Changing a minibinder against an actinomycete monooxygenase

The target is a monooxygenase from Actinomycetes. The binding site is a largely helical surface bordered by loops, with both hydrophobic and charged side chains. Every structure and outcome described here is computed rather than measured.

Target sequence: MTLLQVNYERALPHDDEEQATALRHAAQAISGLPGLIWKIWLYDDDAHVAGGLYLFDSEANARRWGDGPMETALGSHPGIGRIDKRYFAVDAELSAVTGAQPTLAPAPLAARSGGS

Starting binder, 94 residues: SSEEQEELLRLLLASFDDEESFEIFIRFVSERYGSKRSKRTARKAREAIEKMRRNLESLEDPTYREVTLASFIALFLVYIGRLLDDDDDDDDDD

The predicted pose of the binder on its target:
Amino acid sequence: MTLLQVNYERALPHDDEEQATALRHAAQAISGLPGLIWKIWLYDDDAHVAGGLYLFDSEANARRWGDGPMETALGSHPGIGRIDKRYFAVDAELSAVTGAQPTLAPAPLAARSGGS
Amino acid sequence: SSEEQEELLRLLLASFDDEESFEIFIRFVSERYGSKRSKRTARKAREAIEKMRRNLESLEDPTYREVTLASFIALFLVYIGRLLDDDDDDDDDD
């Protein structure tokens, strides 16, 4: 499993209504990324920083999103400043001890096709 | 409104394959977000969309193209209306 950490400068606060609506649509699209297990969305309005932690089933899937598509989606906006990204391998054993289960297990393909 | 953003999303998606649709989108943005800054707003919007078009051409996987485009458009509509109204006109040539 690979964690992609993304931080970027963002002028609007997290609870701006139009931005929140727009980000919900982006989140729906992001939920369909190949190999994405989950994403935790992060903000620090005082520092004008937003970002997220993406957990992918593999480094290859993390890099397919992070090394082009993600930077394109964010970096073309006039309101987005510096983008910082970093890839981490996940220590699954230690993470499980501190309660990161079952969210670190890859989702079965059958479960995703089951719908509701 | 979120309904207007969804309409702009559909129009912007069409504009990636059709220059007439792109010009309709730019006109709508210019009229919606400011008459006095419409030329600067349209220029920055065109630059962002042209950059996105080029980058999307390099993405062969339709899933990544769709997610990239949806994420871009969603934030672009918010930011072009809110942040491009700043006084940046004096920042001409380097």
């Amino acid at each position: 499993m690979t964690l992609l950490q993304v931080n970027y400068e963002r002028a609007l606060p997290h609870d701006d209504e139009e931005q929140a609506t727009a980000l919900r649509h982006a989140a729906q699209a992001i939920s369909g990324l190949p190999g994405l297990i989950w994403k935790i969305w992060l903000y620090d309005d005082d520092a004008h920083v937003a970002g997220g932690l993406y957990l992918f089933d593999s480094e290859a899937n993390a890099r397919r999103w992070g090394d082009g598509p993600m930077e394109t989606a964010l970096g073309s906006h006039p309101g987005i400043g510096r983008i910082d990204k970093r890839y981490f391998a996940v220590d699954a054993e230690l993470s499980a001890v501190t309660g990161a289960q079952p969210t670190l297990a890859p989702a079965p393909l059958a479960a995703r096709s089951g719908g509701s | 409104s979120s309904e207007e953003q969804e309409e702009l999303l559909r129009l912007l998606l069409a504009s990636f394959d059709d220059e007439e649709s792109f010009e309709i989108f730019i006109r709508f943005v210019s009229e919606r977000y400011g008459s006095k800054r419409s030329k600067r707003t349209a220029r920055k919007a065109r630059e962002a969309i042209e950059k996105m078009r080029r980058n999307l051409e390099s993405l062969e996987d339709p899933t990544y193209r769709e997610v990239t485009l949806a994420s871009f458009i969603a934030l672009f509509l918010v930011y072009i209306g809110r942040l491009l109204d700043d006084d940046d006109d004096d920042d001409d040539d380097d």

The binder initially lays its fourth helix across the site, from Y64 near target W65 to R82 near target D16. Each candidate is made from the working design, the best so far, and compared with it. Mutations are always in the binder, and target residues are labelled as such.

Candidate 1 combines L9E and Y79E. L9, in the first helix, has no stable contact. Y79, in the fourth, rests against target L12, H77, G79 and I80 and hydrogen-bonds to target Q19. Due to these mutations, the predicted interaction is undermined, and both are discarded. The model cannot place this binder reliably. Replacing a well-packed ring with a charge is the likelier cause, though the mutations are not tested separately.

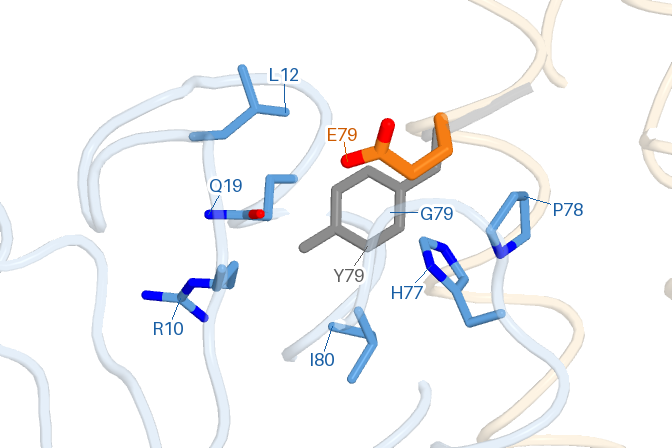
Y79E near target L12, Q19, H77 and I80, with the old side chain gray, the new one orange and target residues blue. Dashes in these pictures mark polar contacts in a single prediction; the description keeps to bonds found in a majority of the models.

Candidate 2 carries S2I, at the start of the first helix, where the serine makes no lasting contact. Where S2I is made, predicted affinity is roughly preserved, and the working design stays unchanged. Isoleucine finds no partner either, which probably explains the indifference.

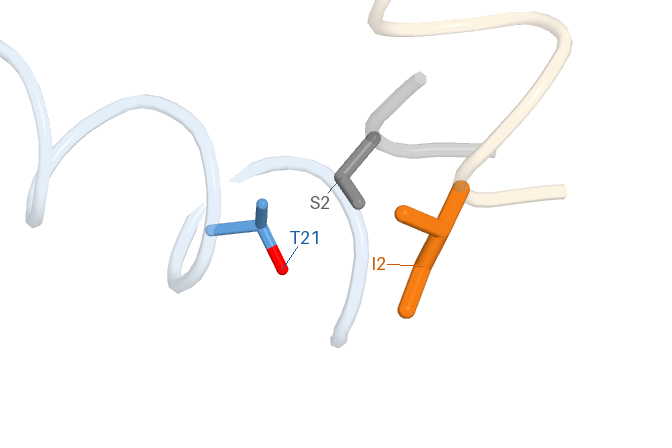
S2I beside target T21.

Candidate 3 combines M52F, L59I, V78Y and R82K. M52, in the third helix, touches target T72, and L59, in a loop, touches target P69. On the fourth helix, V78 meets target E18 and Q19, while R82 forms salt bridges with target D16 and E18. Modelled binding shows a gain over the working design, so all four are carried forward. F52 adds target S76, I59 keeps its partner, and Y78 extends to target L12 and D16. K82 retains the bridge to target D16 and leans on target L12, while Y79 gains a hydrogen bond to target R10. The aromatic rings plausibly cover more surface, but no single mutation can be credited.

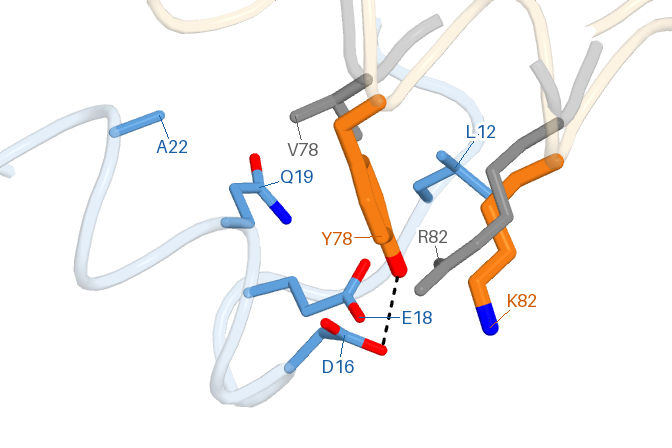
V78Y and R82K near target L12, D16, E18 and Q19.

Candidate 4 combines F52Y, T68I, S71A and F76H. F52 sits against target T72 and S76. Along the fourth helix, T68 contacts target P69, T72 and A73, S71 grazes the surface around target I30 and W65, and F76 lies on target H77 and P78. Due to these mutations, the predicted interaction is severely undermined, and the set is dropped. No dependable bound arrangement emerges. Crowding at position 68 or more polar rings at 52 and 76 could be responsible.

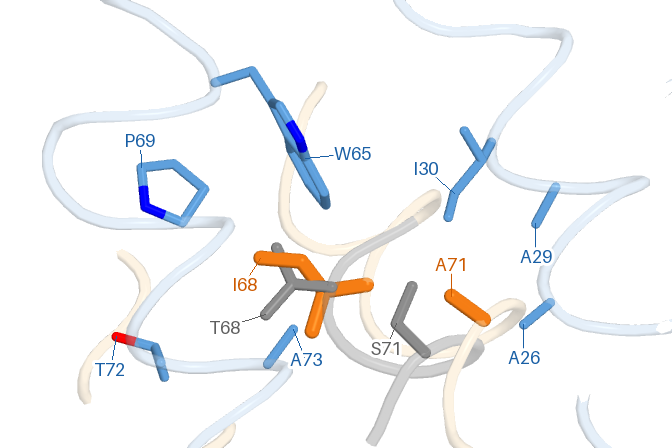
T68I and S71A near target I30, W65, P69, T72 and A73.

Candidate 5 combines A70Y, A74M, Y79F and L83E, all in the fourth helix. A70 skims target A26 and A29, A74 touches target A22, and L83 touches target P78. Y79 contacts target R10, L12 and G79, with a hydrogen bond to that arginine. Where these mutations are made, predicted affinity slips, and none is kept. M74 adds target H25, but Y70 only brushes target A29, F79 only brushes target G79, and E83 disengages. Losing the hydroxyl at 79 and the hydrophobic contact at 83 may outweigh the added packing.

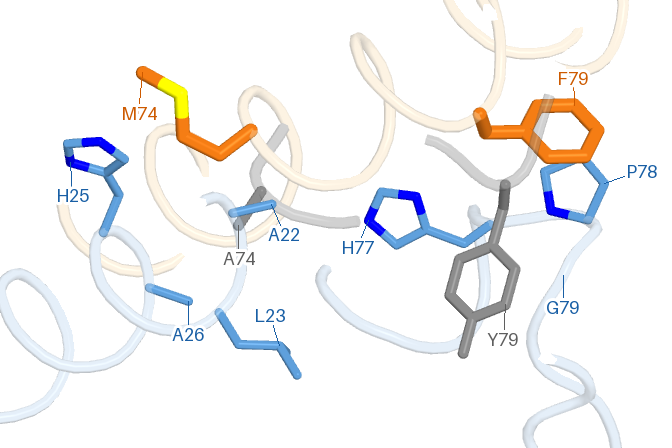
Y79F and A74M near target A22, H25, H77 and G79.

Candidate 6 combines E6V, A48I, F52K and F76Y. E6, in the first helix, is in marginal contact with target H25, as is A48, in the third, with target S76. F52 covers target T72 and S76, and F76 covers target H77 and P78. Computed binding shows a large loss relative to the working design, which is retained. The binder's placement becomes uncertain. Both phenylalanines are again replaced, which suggests, without proving, that their nonpolar rings matter.

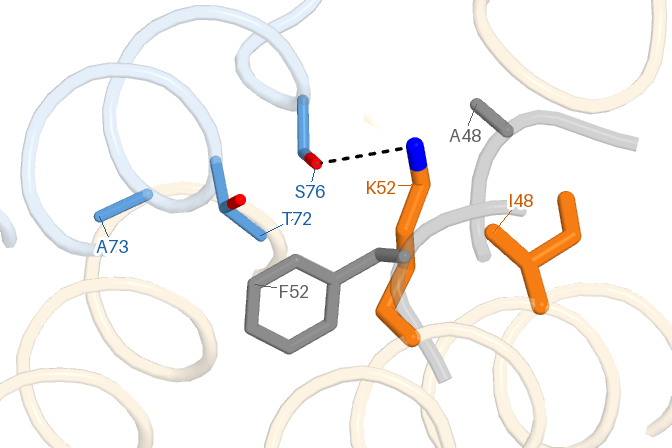
F52K and A48I near target T72, A73 and S76.

Candidate 7 combines F52K, V67T, A74V and L83N. F52 lies on target T72 and S76, A74 on target A22, and L83 on target P78. V67, in the fourth helix, nestles among target A29, I30, L33 and W65. Due to these mutations, the modelled interaction is greatly weakened, and all are set aside. No trustworthy complex is predicted. Threonine resembles valine in shape but would bring a hydroxyl into a hydrophobic pocket, one of several possible causes.

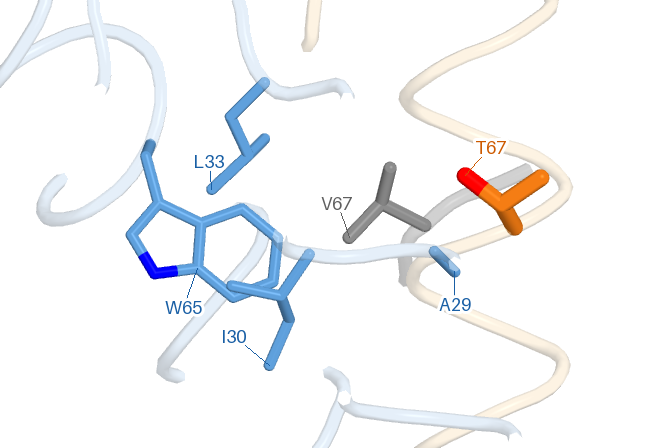
V67T, laid onto the earlier design's pose, among target A29, I30, L33 and W65.

Candidate 8 combines Q5L and L77A. Q5, in the first helix, hydrogen-bonds to the backbone of target E18 and A22. L77, in the fourth, has no persistent contact. Where these mutations are made, predicted affinity climbs, and both enter the working design. L5 settles against target E18, T21 and A22, while A77 stays off the interface. The gain comes although L75 leaves target H77 and Y79 loses its hydrogen bond to target R10. Leucine may suit this exposed helix face better than glutamine, though L77A could contribute indirectly.

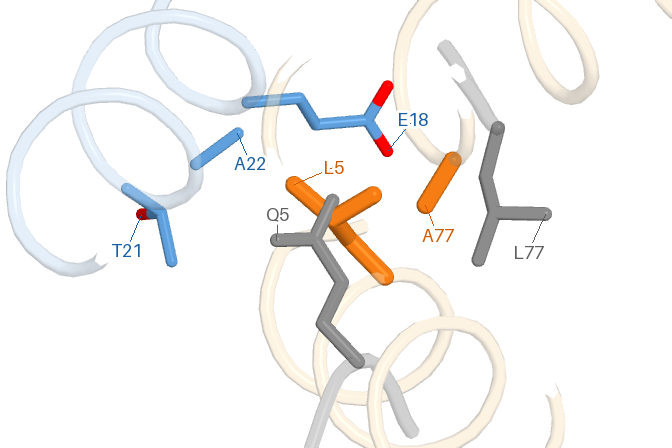
Q5L and L77A, with target E18, T21 and A22.

Candidate 9 carries Y64D. The tyrosine, early in the fourth helix, spans target L33, P34, R64, W65 and P69. Predicted binding for this variant is a loss relative to the working design, so tyrosine stays. D64 forms a salt bridge with target R64 but gives up the other partners. Neighbouring contacts rearrange, with T63 leaving target P34 and both F52 and I59 leaving target T72. An ion pair apparently cannot replace a ring covering a broad, mostly nonpolar patch.

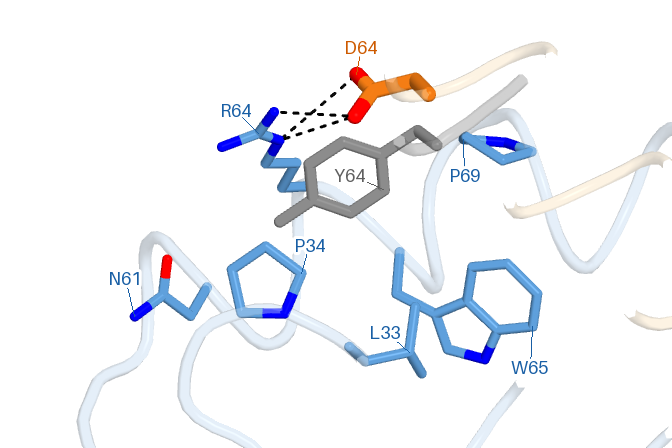
Y64D near target L33, P34, R64, W65 and P69.

Candidate 10 combines T41I and V67I. T41, in the third helix, has no regular partner, while V67 occupies the pocket of target A29, I30, L33 and W65. Due to these mutations, the predicted interaction is undermined, and neither is adopted. I67 touches the same residues and I41 remains unengaged, so the contacts do not explain the loss. The pocket may be too tight for an extra carbon.

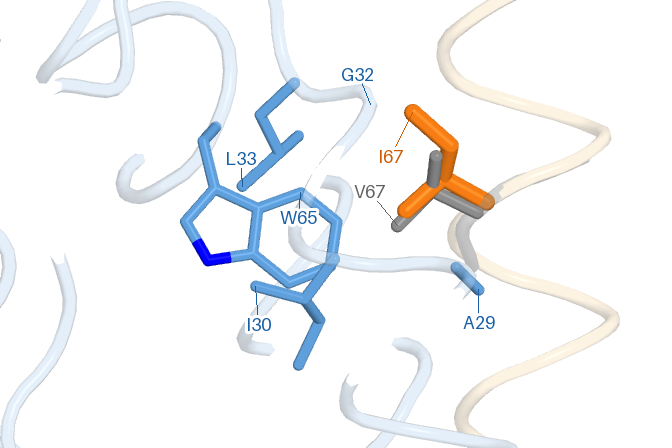
V67I among target A29, I30, L33 and W65.

Candidate 11 carries F72L, midway along the fourth helix, where the ring presses against target S76 and H77. Where F72L is made, predicted affinity falls sharply, and phenylalanine is retained. Leucine contacts target A73 instead. F52 and T68 also lose their packing against target T72, and Y78 against target D16. Hydrophobicity alone seems insufficient: the larger, flat ring probably helps seat the whole helix.

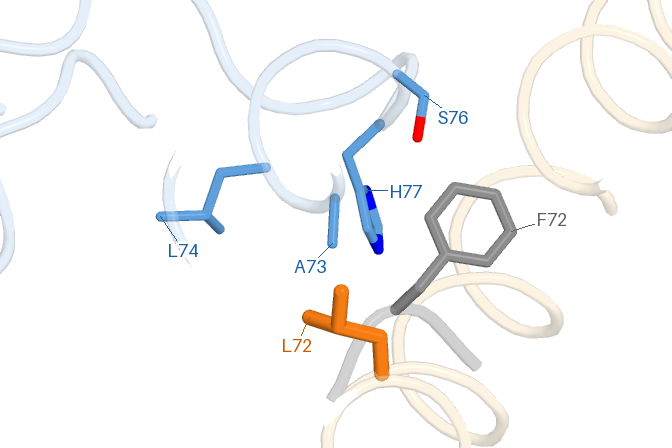
F72L near target A73, S76 and H77.

Candidate 12 combines K51E and F76G. K51, in the third helix, lightly touches target G75, and F76 rests on target H77 and P78. Modelled binding is far below that of the working design, and both mutations are rejected. E51 has no stable partner and G76 only grazes target H77, although L75 regains contact with that histidine. Glycine removes the ring and tends to destabilize helices, making it the likelier cause, but the charge reversal may also count.

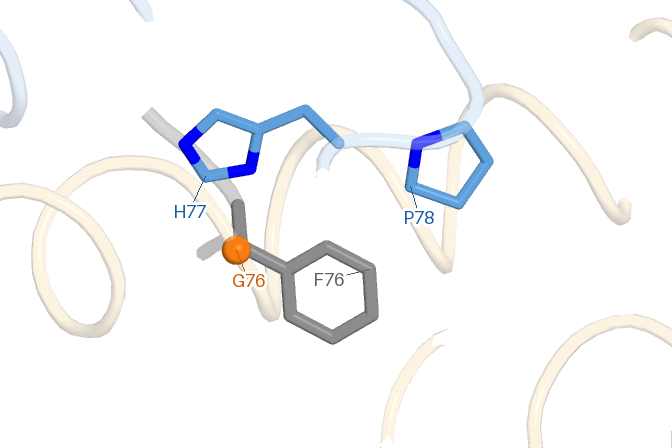
F76G beside target H77 and P78.

Candidate 13 carries L9R, in the first helix, where leucine just brushes target H25. Due to L9R, the predicted interaction is reinforced, and arginine joins the working design. R9 both lies against target H25 and hydrogen-bonds to it. Its long chain and polar tip appear to suit the histidine, enough to offset lost packing of F72 against target H77 and of A74 against target A22.

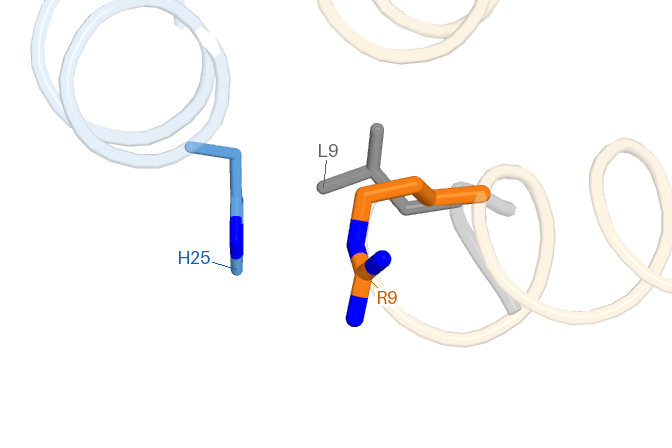
L9R beside target H25.

Candidate 14 carries Y78M. The tyrosine now contacts target L12, D16, E18, Q19 and A22, and hydrogen-bonds to the aspartate. Where Y78M is made, predicted affinity slips, so tyrosine remains. Methionine keeps only target L12, E18 and Q19. A74 and L75 pick up target A22, but the first helix shifts, breaking hydrogen bonds from S1 to target E18 and from E6 to target H25. This partly polar patch seems to prefer a broad ring with a hydroxyl.

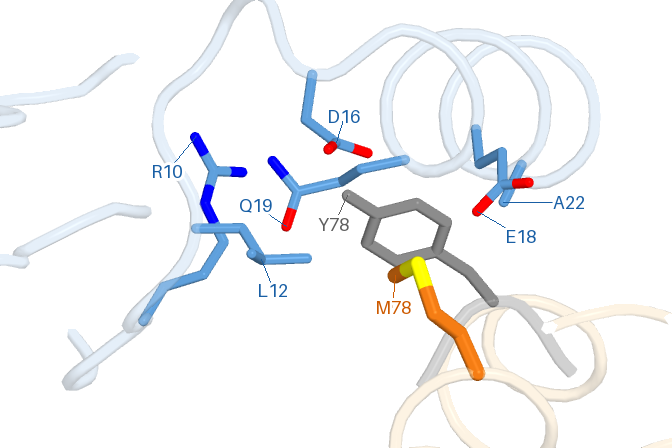
Y78M near target L12, D16, E18, Q19 and A22.

Candidate 15 revisits S2I. In the present working design, the backbone of S2 hydrogen-bonds to target E18. Computed binding is a loss relative to the working design, and serine stays. I2 makes no lasting contact, S1 and L5 let go of target E18, and E6 loses its hydrogen bond to target H25, though some packing is gained elsewhere. A mutation that was neutral earlier probably matters now because this end of the helix has become part of the interface.

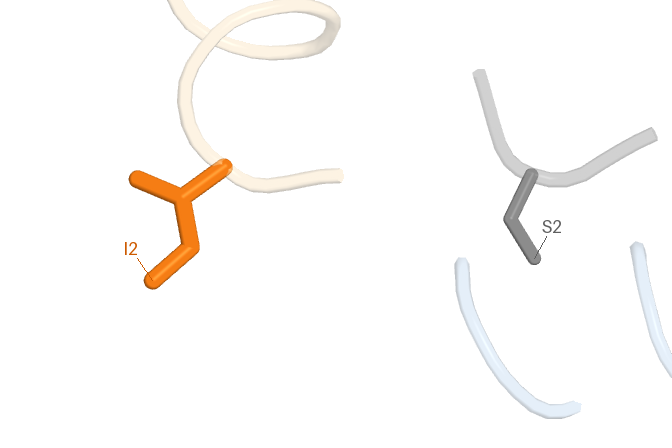
S2I, with the old binder laid onto the new pose and no target residue close enough to draw.

Candidate 16 combines V29I and K44M, in the second and third helices. Neither original residue has a consistent target contact. Due to these mutations, the predicted interaction is reinforced, and both are kept. The new residues also stay clear of the target, and Y78 loses its packing against target D16, so the contacts do not explain the gain. An effect on the binder's own fold is possible.

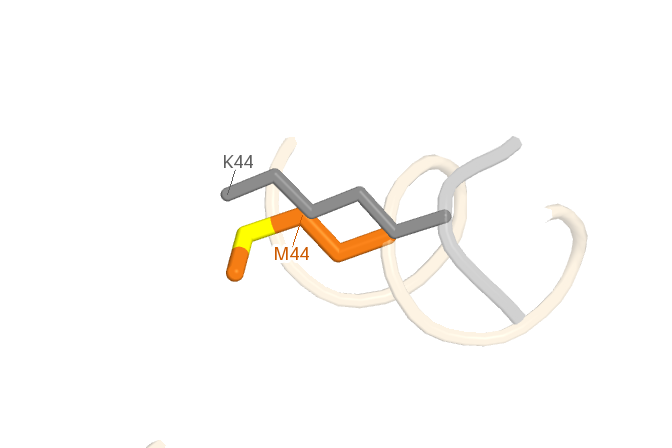
K44M, with no target residue close enough to draw.

This last candidate is the best overall, carrying Q5L, L9R, V29I, K44M, M52F, L59I, L77A, V78Y and R82K. Its interface is modelled with confidence, and its predicted binding is far better than that of the starting design.

Final binder: SSEELEELRRLLLASFDDEESFEIFIRFISERYGSKRSKRTARMAREAIEKFRRNLESIEDPTYREVTLASFIALFAYYIGKLLDDDDDDDDDD

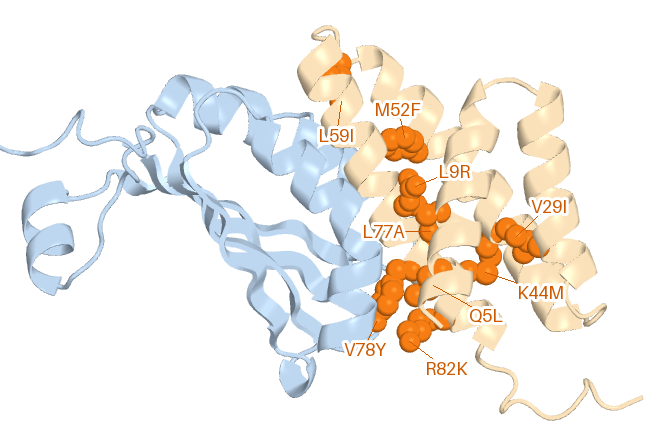
The whole final complex, with the target pale blue, the binder pale orange and side chains that differ from the start as orange spheres.

The predictions favor a fourth helix rich in aromatic side chains. Single mutations support Y64 over target L33, P34 and W65, F72 beside target S76 and H77, and Y78 near target E18 and Q19. Evidence from combined mutations also favors F76 on target H77 and P78, Y79 near target L12 and G79, and a compact, nonpolar V67 in the pocket by target I30.

Around that helix, the models favor arginine at 9 for target H25 and, less certainly, leucine at 5 for target A22 and phenylalanine at 52 for target T72 and S76. K82 supplies a positive charge opposite target E18, and serine at 2 is preferred once the first helix engages. The predictions argue against shrinking the interface rings, placing charged or polar groups on hydrophobic patches, and trading broad packing for a salt bridge.